The starting design, a 73-residue minibinder, laid three strands across a mostly helical surface of a RidA family protein from Flavobacterium sp.

Target sequence: MSNRKFITTGVNIPKTSAPISQAVVAGNYCHISGQISVDSEGKFIDGTIEEQTELAFNNLLAVLKKTGFSINEIVFIDIAFTNLKDLEFVNPYFDSLFEVARKPARTIYQAAALPAGAKIKVMAIAIKDNI

Starting binder: DDDSEIFVRIAVHEYKNGKFVVYLNVFEDDDGAVELLKSYRASNIPDGDTVEFHVTDLPGADDFDVDVKVKAN

The binder's first two strands mainly covered the target from Phe89 to Glu99, while the third ran from target Asn72 past Lys65 and Leu61 to Glu54 and Glu50. All structures and binding effects described here were computed, not measured. Each candidate was made from, and compared with, the best design so far, called the reference.

## Candidate 1: L36G and R41Q

In the third strand, binder Leu36 touched target Leu61, and Arg41 lay against target Glu50 and formed a salt bridge with Glu54. Predicted affinity fell far below the reference. No reliable pose emerged, but losing a hydrophobic contact and a charge pair together probably contributed.

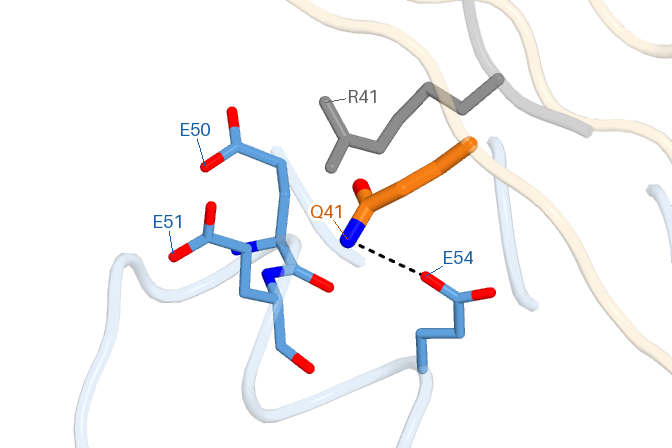
R41Q near target Glu50, Glu51 and Glu54, with the old side chain gray, the new one orange and target residues blue. Each close-up shows one of several predicted models, with close polar atoms joined by dashes; the text goes by what most predictions agree on, which may be fewer bonds.

## Candidate 2: E35G and L36Q

Binder Glu35 formed a salt bridge with target Lys65, beside the contact between Leu36 and target Leu61. This variant was predicted to bind less favorably than the reference. Gln36 still reached target Leu61 and added a hydrogen bond to Tyr93, but Gly35 made no lasting contact. The missing salt bridge, or glycine's flexibility within a strand, may have outweighed the gain.

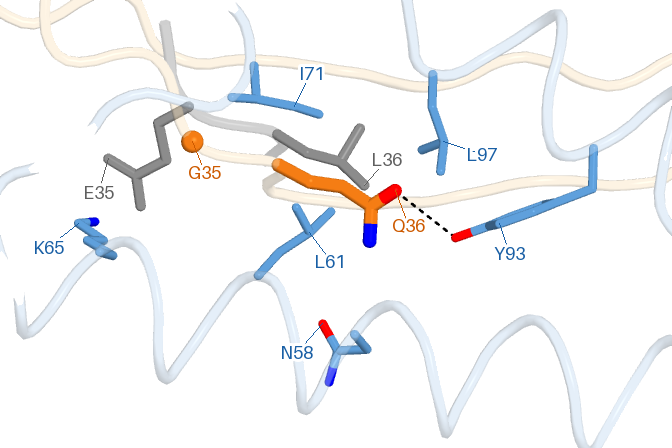
L36Q and E35G with target Leu61, Lys65 and Tyr93.

## Candidate 3: Y15W and F27N

Binder Tyr15, in the first strand, rested on target Phe89 and Pro92; Phe27, in the second, covered target Ile71 and Leu97. The model suggested that these substitutions hindered recognition. The pose was uncertain, though a small polar asparagine seemed a poor match for two aliphatic side chains.

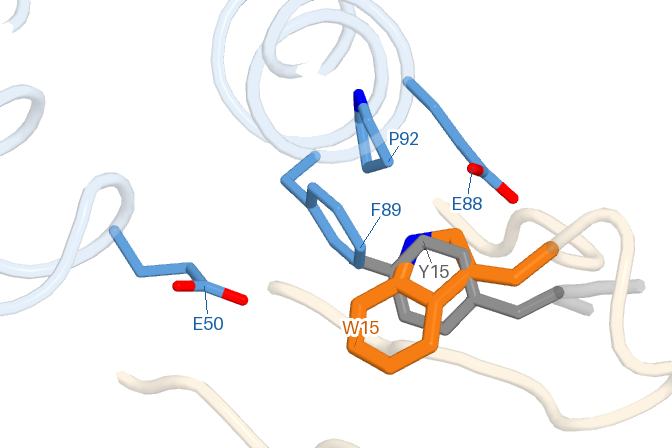
Y15W near target Glu88, Phe89 and Pro92.

## Candidate 4: Y15L and P46A

Binder Tyr15, over target Phe89 and Pro92, was replaced along with Pro46, a loop residue with no persistent contact. The resulting binder was predicted to bind better and became the reference. Leu15 lay against target Glu88 and Phe89, while Ala46 stayed off the interface. Binder His13 gained a hydrogen bond to target Asp95, and Arg9 and Ala11 added packing, so the smaller leucine may have let the first strand settle closer.

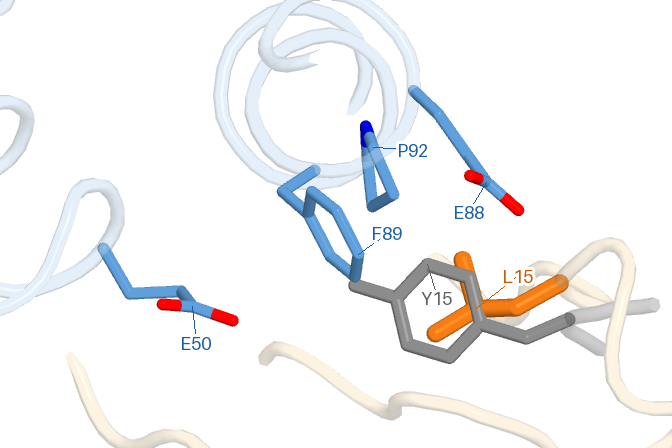
Y15L near target Glu88, Phe89 and Pro92.

## Candidate 5: L15N and K16Q

Binder Leu15 touched target Glu88 and Phe89, and the adjacent loop residue Lys16 held Glu88 through packing and a backbone hydrogen bond. The substitutions appeared strongly unfavorable to predicted binding. Asn15 lost its hold and Gln16 only grazed the glutamate, suggesting that this end of the interface had come loose.

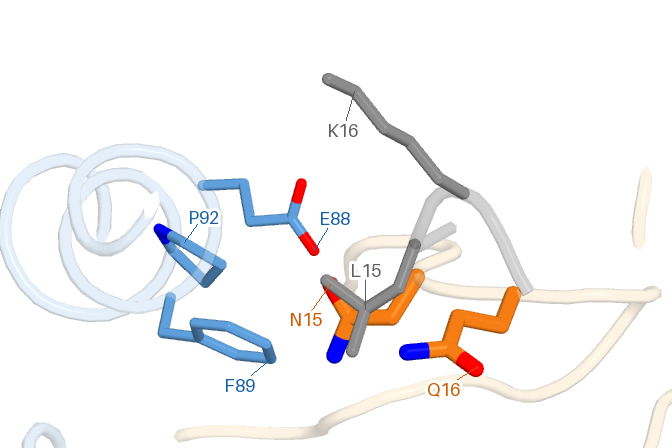
L15N and K16Q with target Glu88, Phe89 and Pro92.

## Candidate 6: L15F and E35L

Binder Leu15 sat on target Glu88 and Phe89, while Glu35 paired with target Lys65. Computed affinity diminished. Phe15 contacted target Phe89 and Pro92, and binder Ala11 and His13 lost their contacts with target Asp95. Leu35 still touched the lysine but could not pair with its charge. Either change could have been responsible.

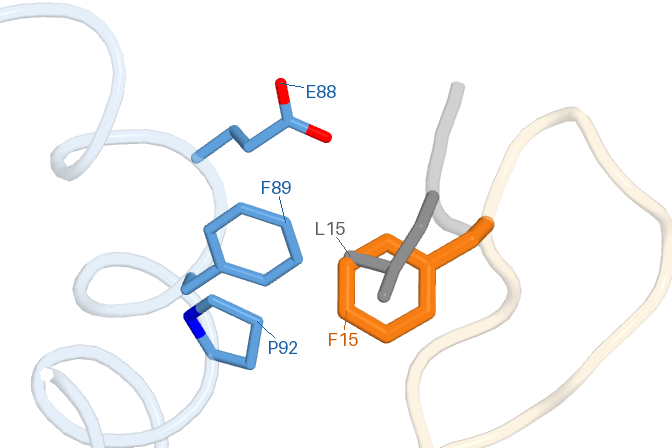
L15F beside target Glu88, Phe89 and Pro92.

## Candidate 7: N25Y and A33I

Binder Asn25, in the second strand, hydrogen-bonded to target Ser96, and Ala33 just brushed target Ser70. In the modelled complex, this variant's binding was far less favorable. Tyr25 bonded to the backbone of target Pro92 and Tyr93, and Ile33 leaned on Ser70, but binder Arg9 and Ala11 both lost target Ser96. The bulky ring may have displaced the neighboring strand.

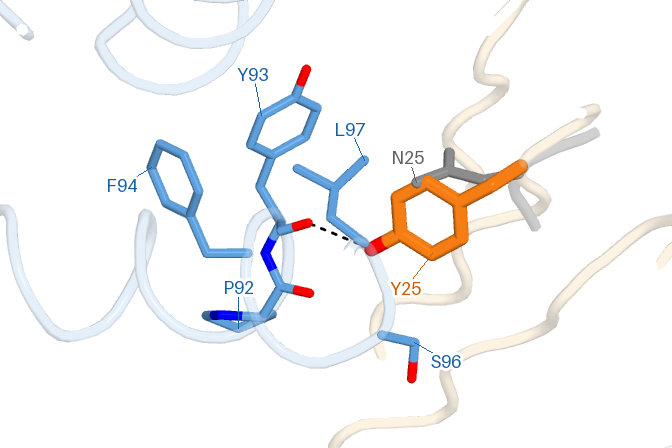
N25Y among target Pro92, Tyr93, Ser96 and Leu97.

## Candidate 8: V34E and S39T

In the third strand, binder Val34 touched target Asn72 and made a backbone hydrogen bond to Ser70; Ser39 scarcely reached target Tyr93. The model indicated enhanced recognition, and both substitutions entered the reference. Thr39 packed against target Glu54 and Tyr93, plausibly helped by its extra methyl group. Glu34 moved its backbone bond to target Asn72, although it brought a like charge near target Glu99. Their separate contributions were unresolved.

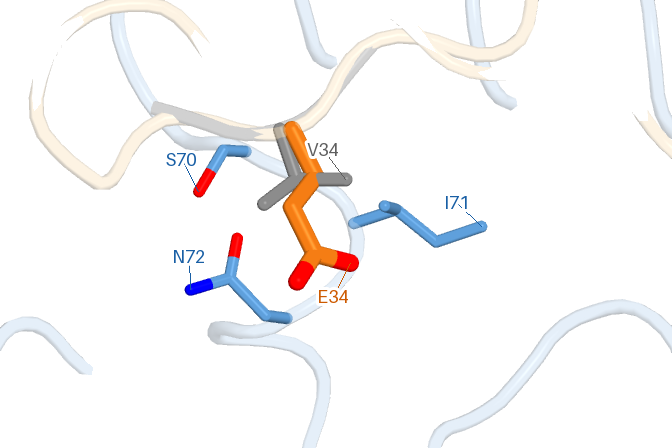
V34E beside target Ser70, Ile71 and Asn72.

## Candidate 9: L15F and E34V

Binder Leu15 met target Glu88 and Phe89, and Glu34 met target Asn72. Given these substitutions, the binder was expected to bind worse. Phe15 kept the same partners, and Val34 bonded backbone to backbone with target Ile71. Binder Ala11 and His13 again lost contacts with target Asp95, hinting that phenylalanine disturbed the first strand.

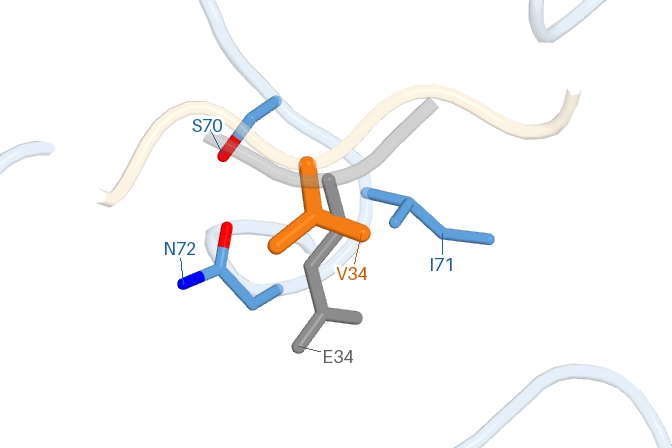
E34V beside target Ser70, Ile71 and Asn72.

## Candidate 10: A11L and Y23W

Binder Ala11 lay against target Asp95 and Ser96, while Tyr23 covered target Pro92 and Tyr93 and hydrogen-bonded to Glu54. Enlarging both seemed highly unfavorable to modelled binding. The complex could not be placed reliably, so crowding at the center of the interface was only a plausible guess.

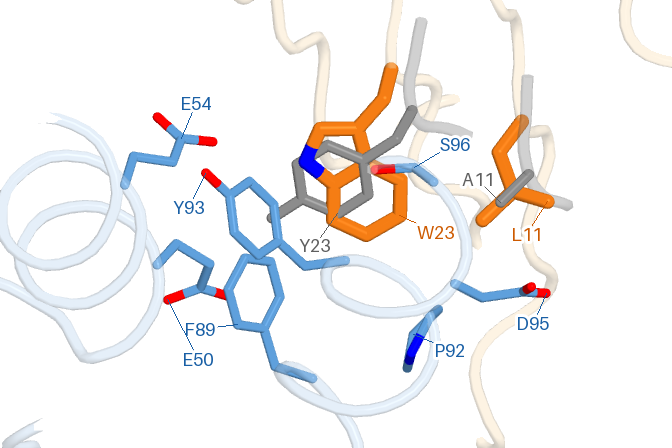
Y23W and A11L with target Glu54, Pro92, Tyr93, Asp95 and Ser96.

## Candidate 11: K16S and V21M

Binder Lys16 contacted target Glu88, and Val21, in the second strand, touched only target Pro92. Predicted affinity improved, making this the reference. Ser16 kept the backbone hydrogen bond to the glutamate and added one from its side chain. Met21 reached target Glu50 and Phe89 as well as Pro92. A well-placed hydroxyl and a longer, flexible hydrophobic side chain could both have helped.

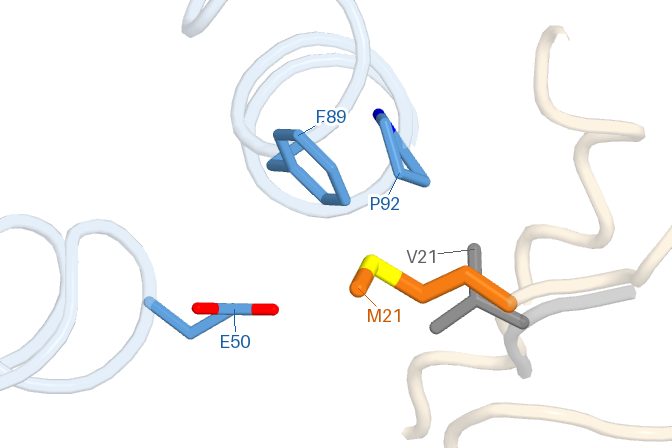
V21M with target Glu50, Phe89 and Pro92.

## Candidate 12: D3N and N73Q

Binder Asp3 and Asn73 lay in terminal loops without stable target contacts. The variant was predicted to bind about as favorably as the reference, which was kept. Neither new side chain engaged the target, probably explaining the indifference.

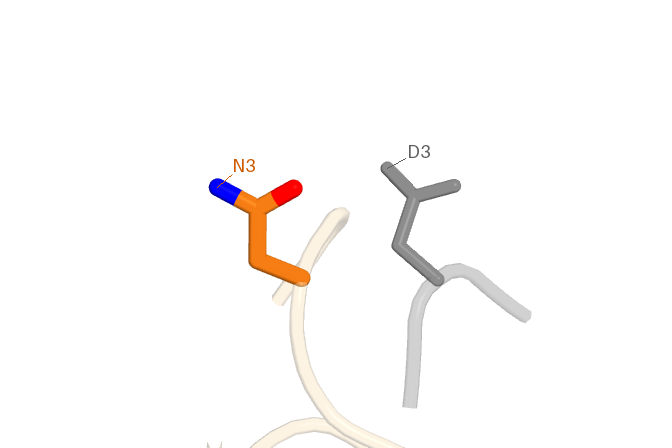
D3N, with the old binder laid onto the new pose and no target residue close enough to draw.

## Candidate 13: Y23R and R41Y

Binder Tyr23 and Arg41 both engaged target Glu54, by hydrogen bond and salt bridge respectively. The model suggested that swapping them hindered recognition. Arg23 took over the salt bridge and still covered target Pro92 and Tyr93, but Tyr41 touched only target Glu50. Binder Glu34 also lost target Asn72, so relocating the charge may have shifted the whole sheet.

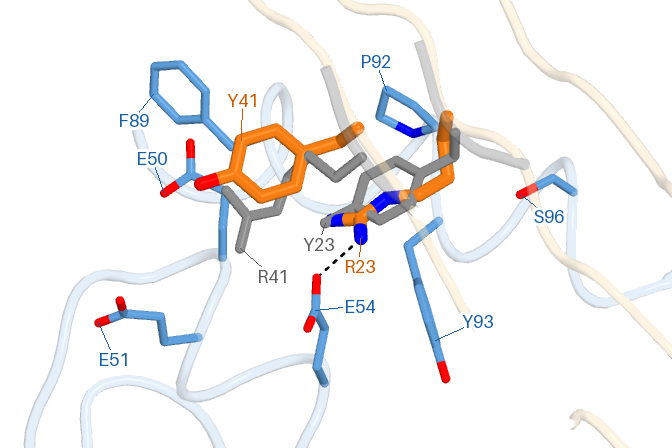
Y23R and R41Y with target Glu50, Glu54, Pro92 and Tyr93.

## Candidate 14: Y23N and R41T

The same binder partners of target Glu54, Tyr23 and Arg41, were shortened. This binder was predicted to bind much worse. Asn23 retained target Pro92 and Tyr93 and bonded to Ser96, while Thr41 made no lasting contact. Neither held target Glu54, a likely cost, and binder Glu34 again lost target Asn72.

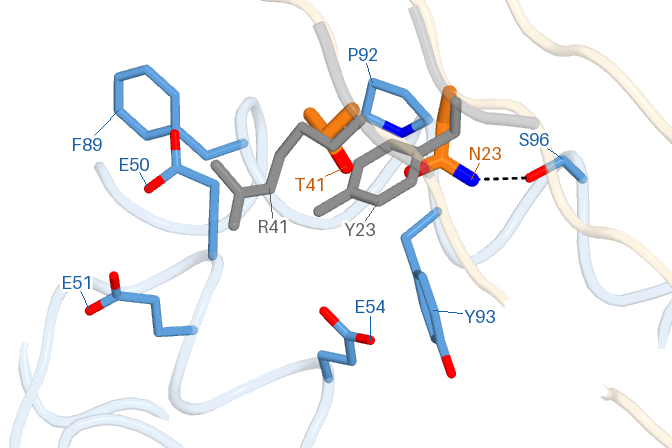
Y23N and R41T with target Glu54, Pro92, Tyr93 and Ser96.

## Candidate 15: M21V and E34V

Binder Met21 spanned target Glu50, Phe89 and Pro92, and Glu34 held target Asn72. Restoring both original valines appeared unfavorable to computed binding. Val21 reached only the proline, Val34 bonded through its backbone to target Ser70, and binder Gly32 lost its bond to target Asn72. Both regions may therefore have contributed.

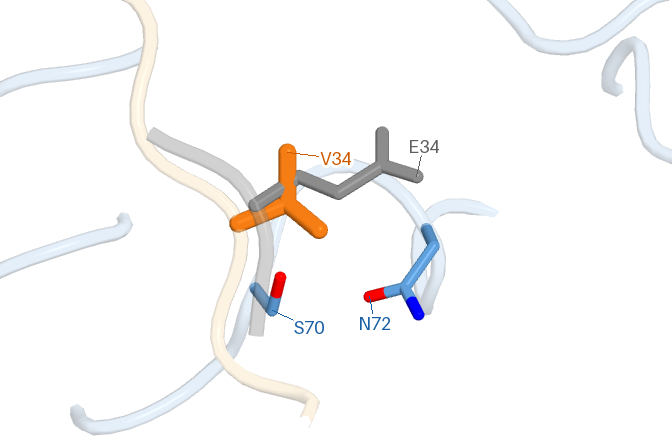
E34V beside target Ser70 and Asn72.

## Candidate 16: M21V and E34I

Binder Met21, over target Glu50, Phe89 and Pro92, was shortened while Glu34, on target Asn72, became isoleucine. Predicted affinity declined. Ile34 packed against target Ile71 and Asn72, with its backbone bond on Ser70. That hydrophobic contact apparently could not offset the shorter reach of Val21 or the loss of the glutamate.

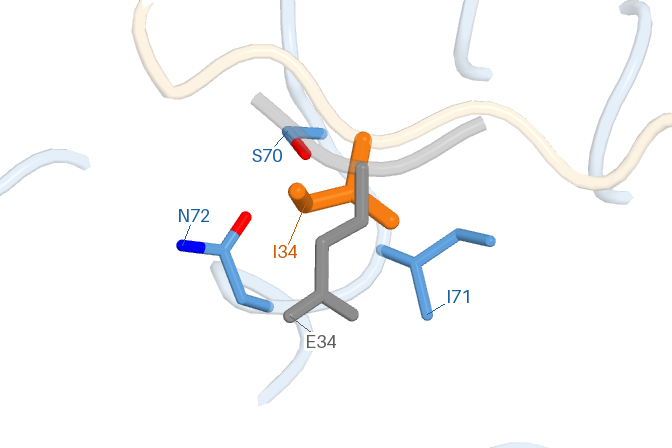
E34I beside target Ser70, Ile71 and Asn72.

## Candidate 17: A11L and L15E

Binder Ala11 nestled against target Pro92, Asp95 and Ser96, and Leu15 against target Glu88 and Phe89. This variant's computed binding was far less favorable than that of the reference. No dependable pose was found. Leucine may have been too large for position 11, and Glu15 could have been repelled by target Glu88.

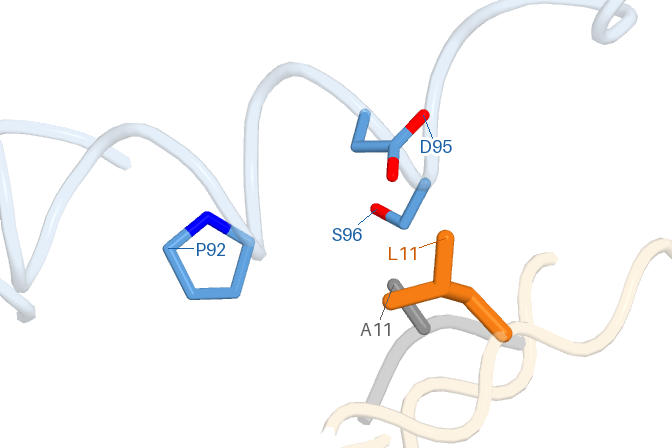
A11L near target Pro92, Asp95 and Ser96.

## Candidate 18: H13Y and E34V

Binder His13 touched target Asn91 and Pro92 and hydrogen-bonded to Asp95; Glu34 engaged target Asn72. The model pointed to severely hindered recognition. Yet Tyr13 kept all the histidine's contacts, while Val34 exchanged target Asn72 for Ser70. The contacts did not explain so large a loss.

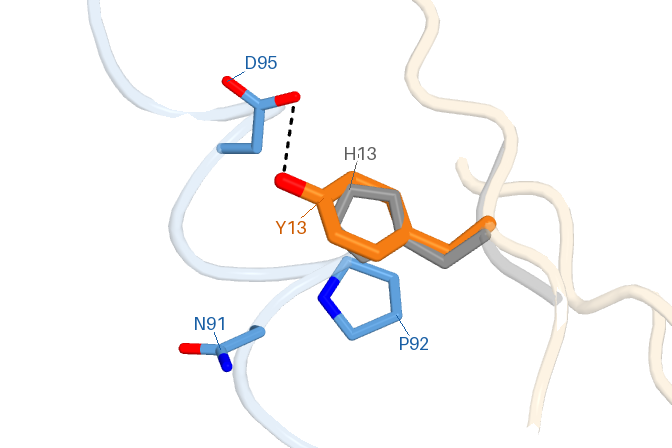
H13Y with target Asn91, Pro92 and Asp95.

## Candidate 19: L15F and E35Q

Binder Leu15 rested on target Glu88 and Phe89, and Glu35 paired with target Lys65. With these substitutions, the binder was expected to bind much worse. Gln35 replaced the salt bridge with a hydrogen bond. Phe15 kept its partners, but binder His13 moved from target Asn91 and Asp95 to Glu88. The lost charge pair and the shifted histidine may both have mattered.

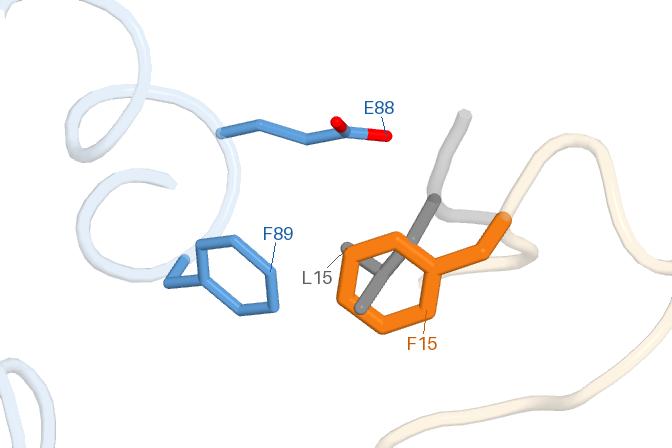
L15F beside target Glu88 and Phe89.

## The final design and what the target wanted

The best design was candidate 11, carrying Y15L, K16S, V21M, V34E, S39T and P46A. It was predicted to bind far better than the start, with a confidently modelled interface.

Final binder: DDDSEIFVRIAVHELSNGKFMVYLNVFEDDDGAEELLKTYRASNIADGDTVEFHVTDLPGADDFDVDVKVKAN

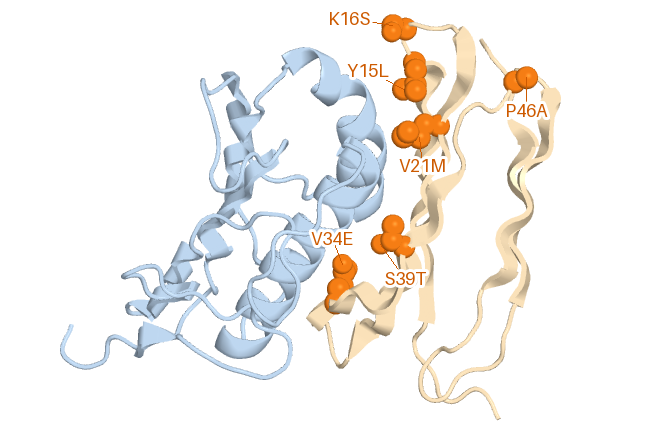
The final complex, with the target pale blue, the binder pale orange and side chains that differ from the start as orange spheres.

Because substitutions came in pairs, preferences at single positions remained inferences. Along the target helix from Glu88 to Leu97, the predictions favored a close fit from the binder: small Ala11, His13 bonded to target Asp95, aliphatic Leu15, Ser16 bonded to target Glu88, long Met21 and compact, polar Asn25. They also favored binder Tyr23 and Arg41 together on target Glu54, with Thr39 alongside, and acidic Glu35 opposite target Lys65. Binder Glu34 at target Asn72 was preferred despite a nearby like charge, and hydrophobic Phe27 and Leu36 covered target Ile71, Leu97 and Leu61. Binder Arg9 and Gly32 also made contacts but were never varied.

The predictions disfavored designs with extra bulk at binder positions 11, 13, 23 or 25, an aromatic or polar residue at 15, valine or isoleucine at 34, or glycine in the third strand. Every design that gave up the salt bridge from Glu35 or Arg41 was predicted to bind worse, even when new contacts appeared elsewhere.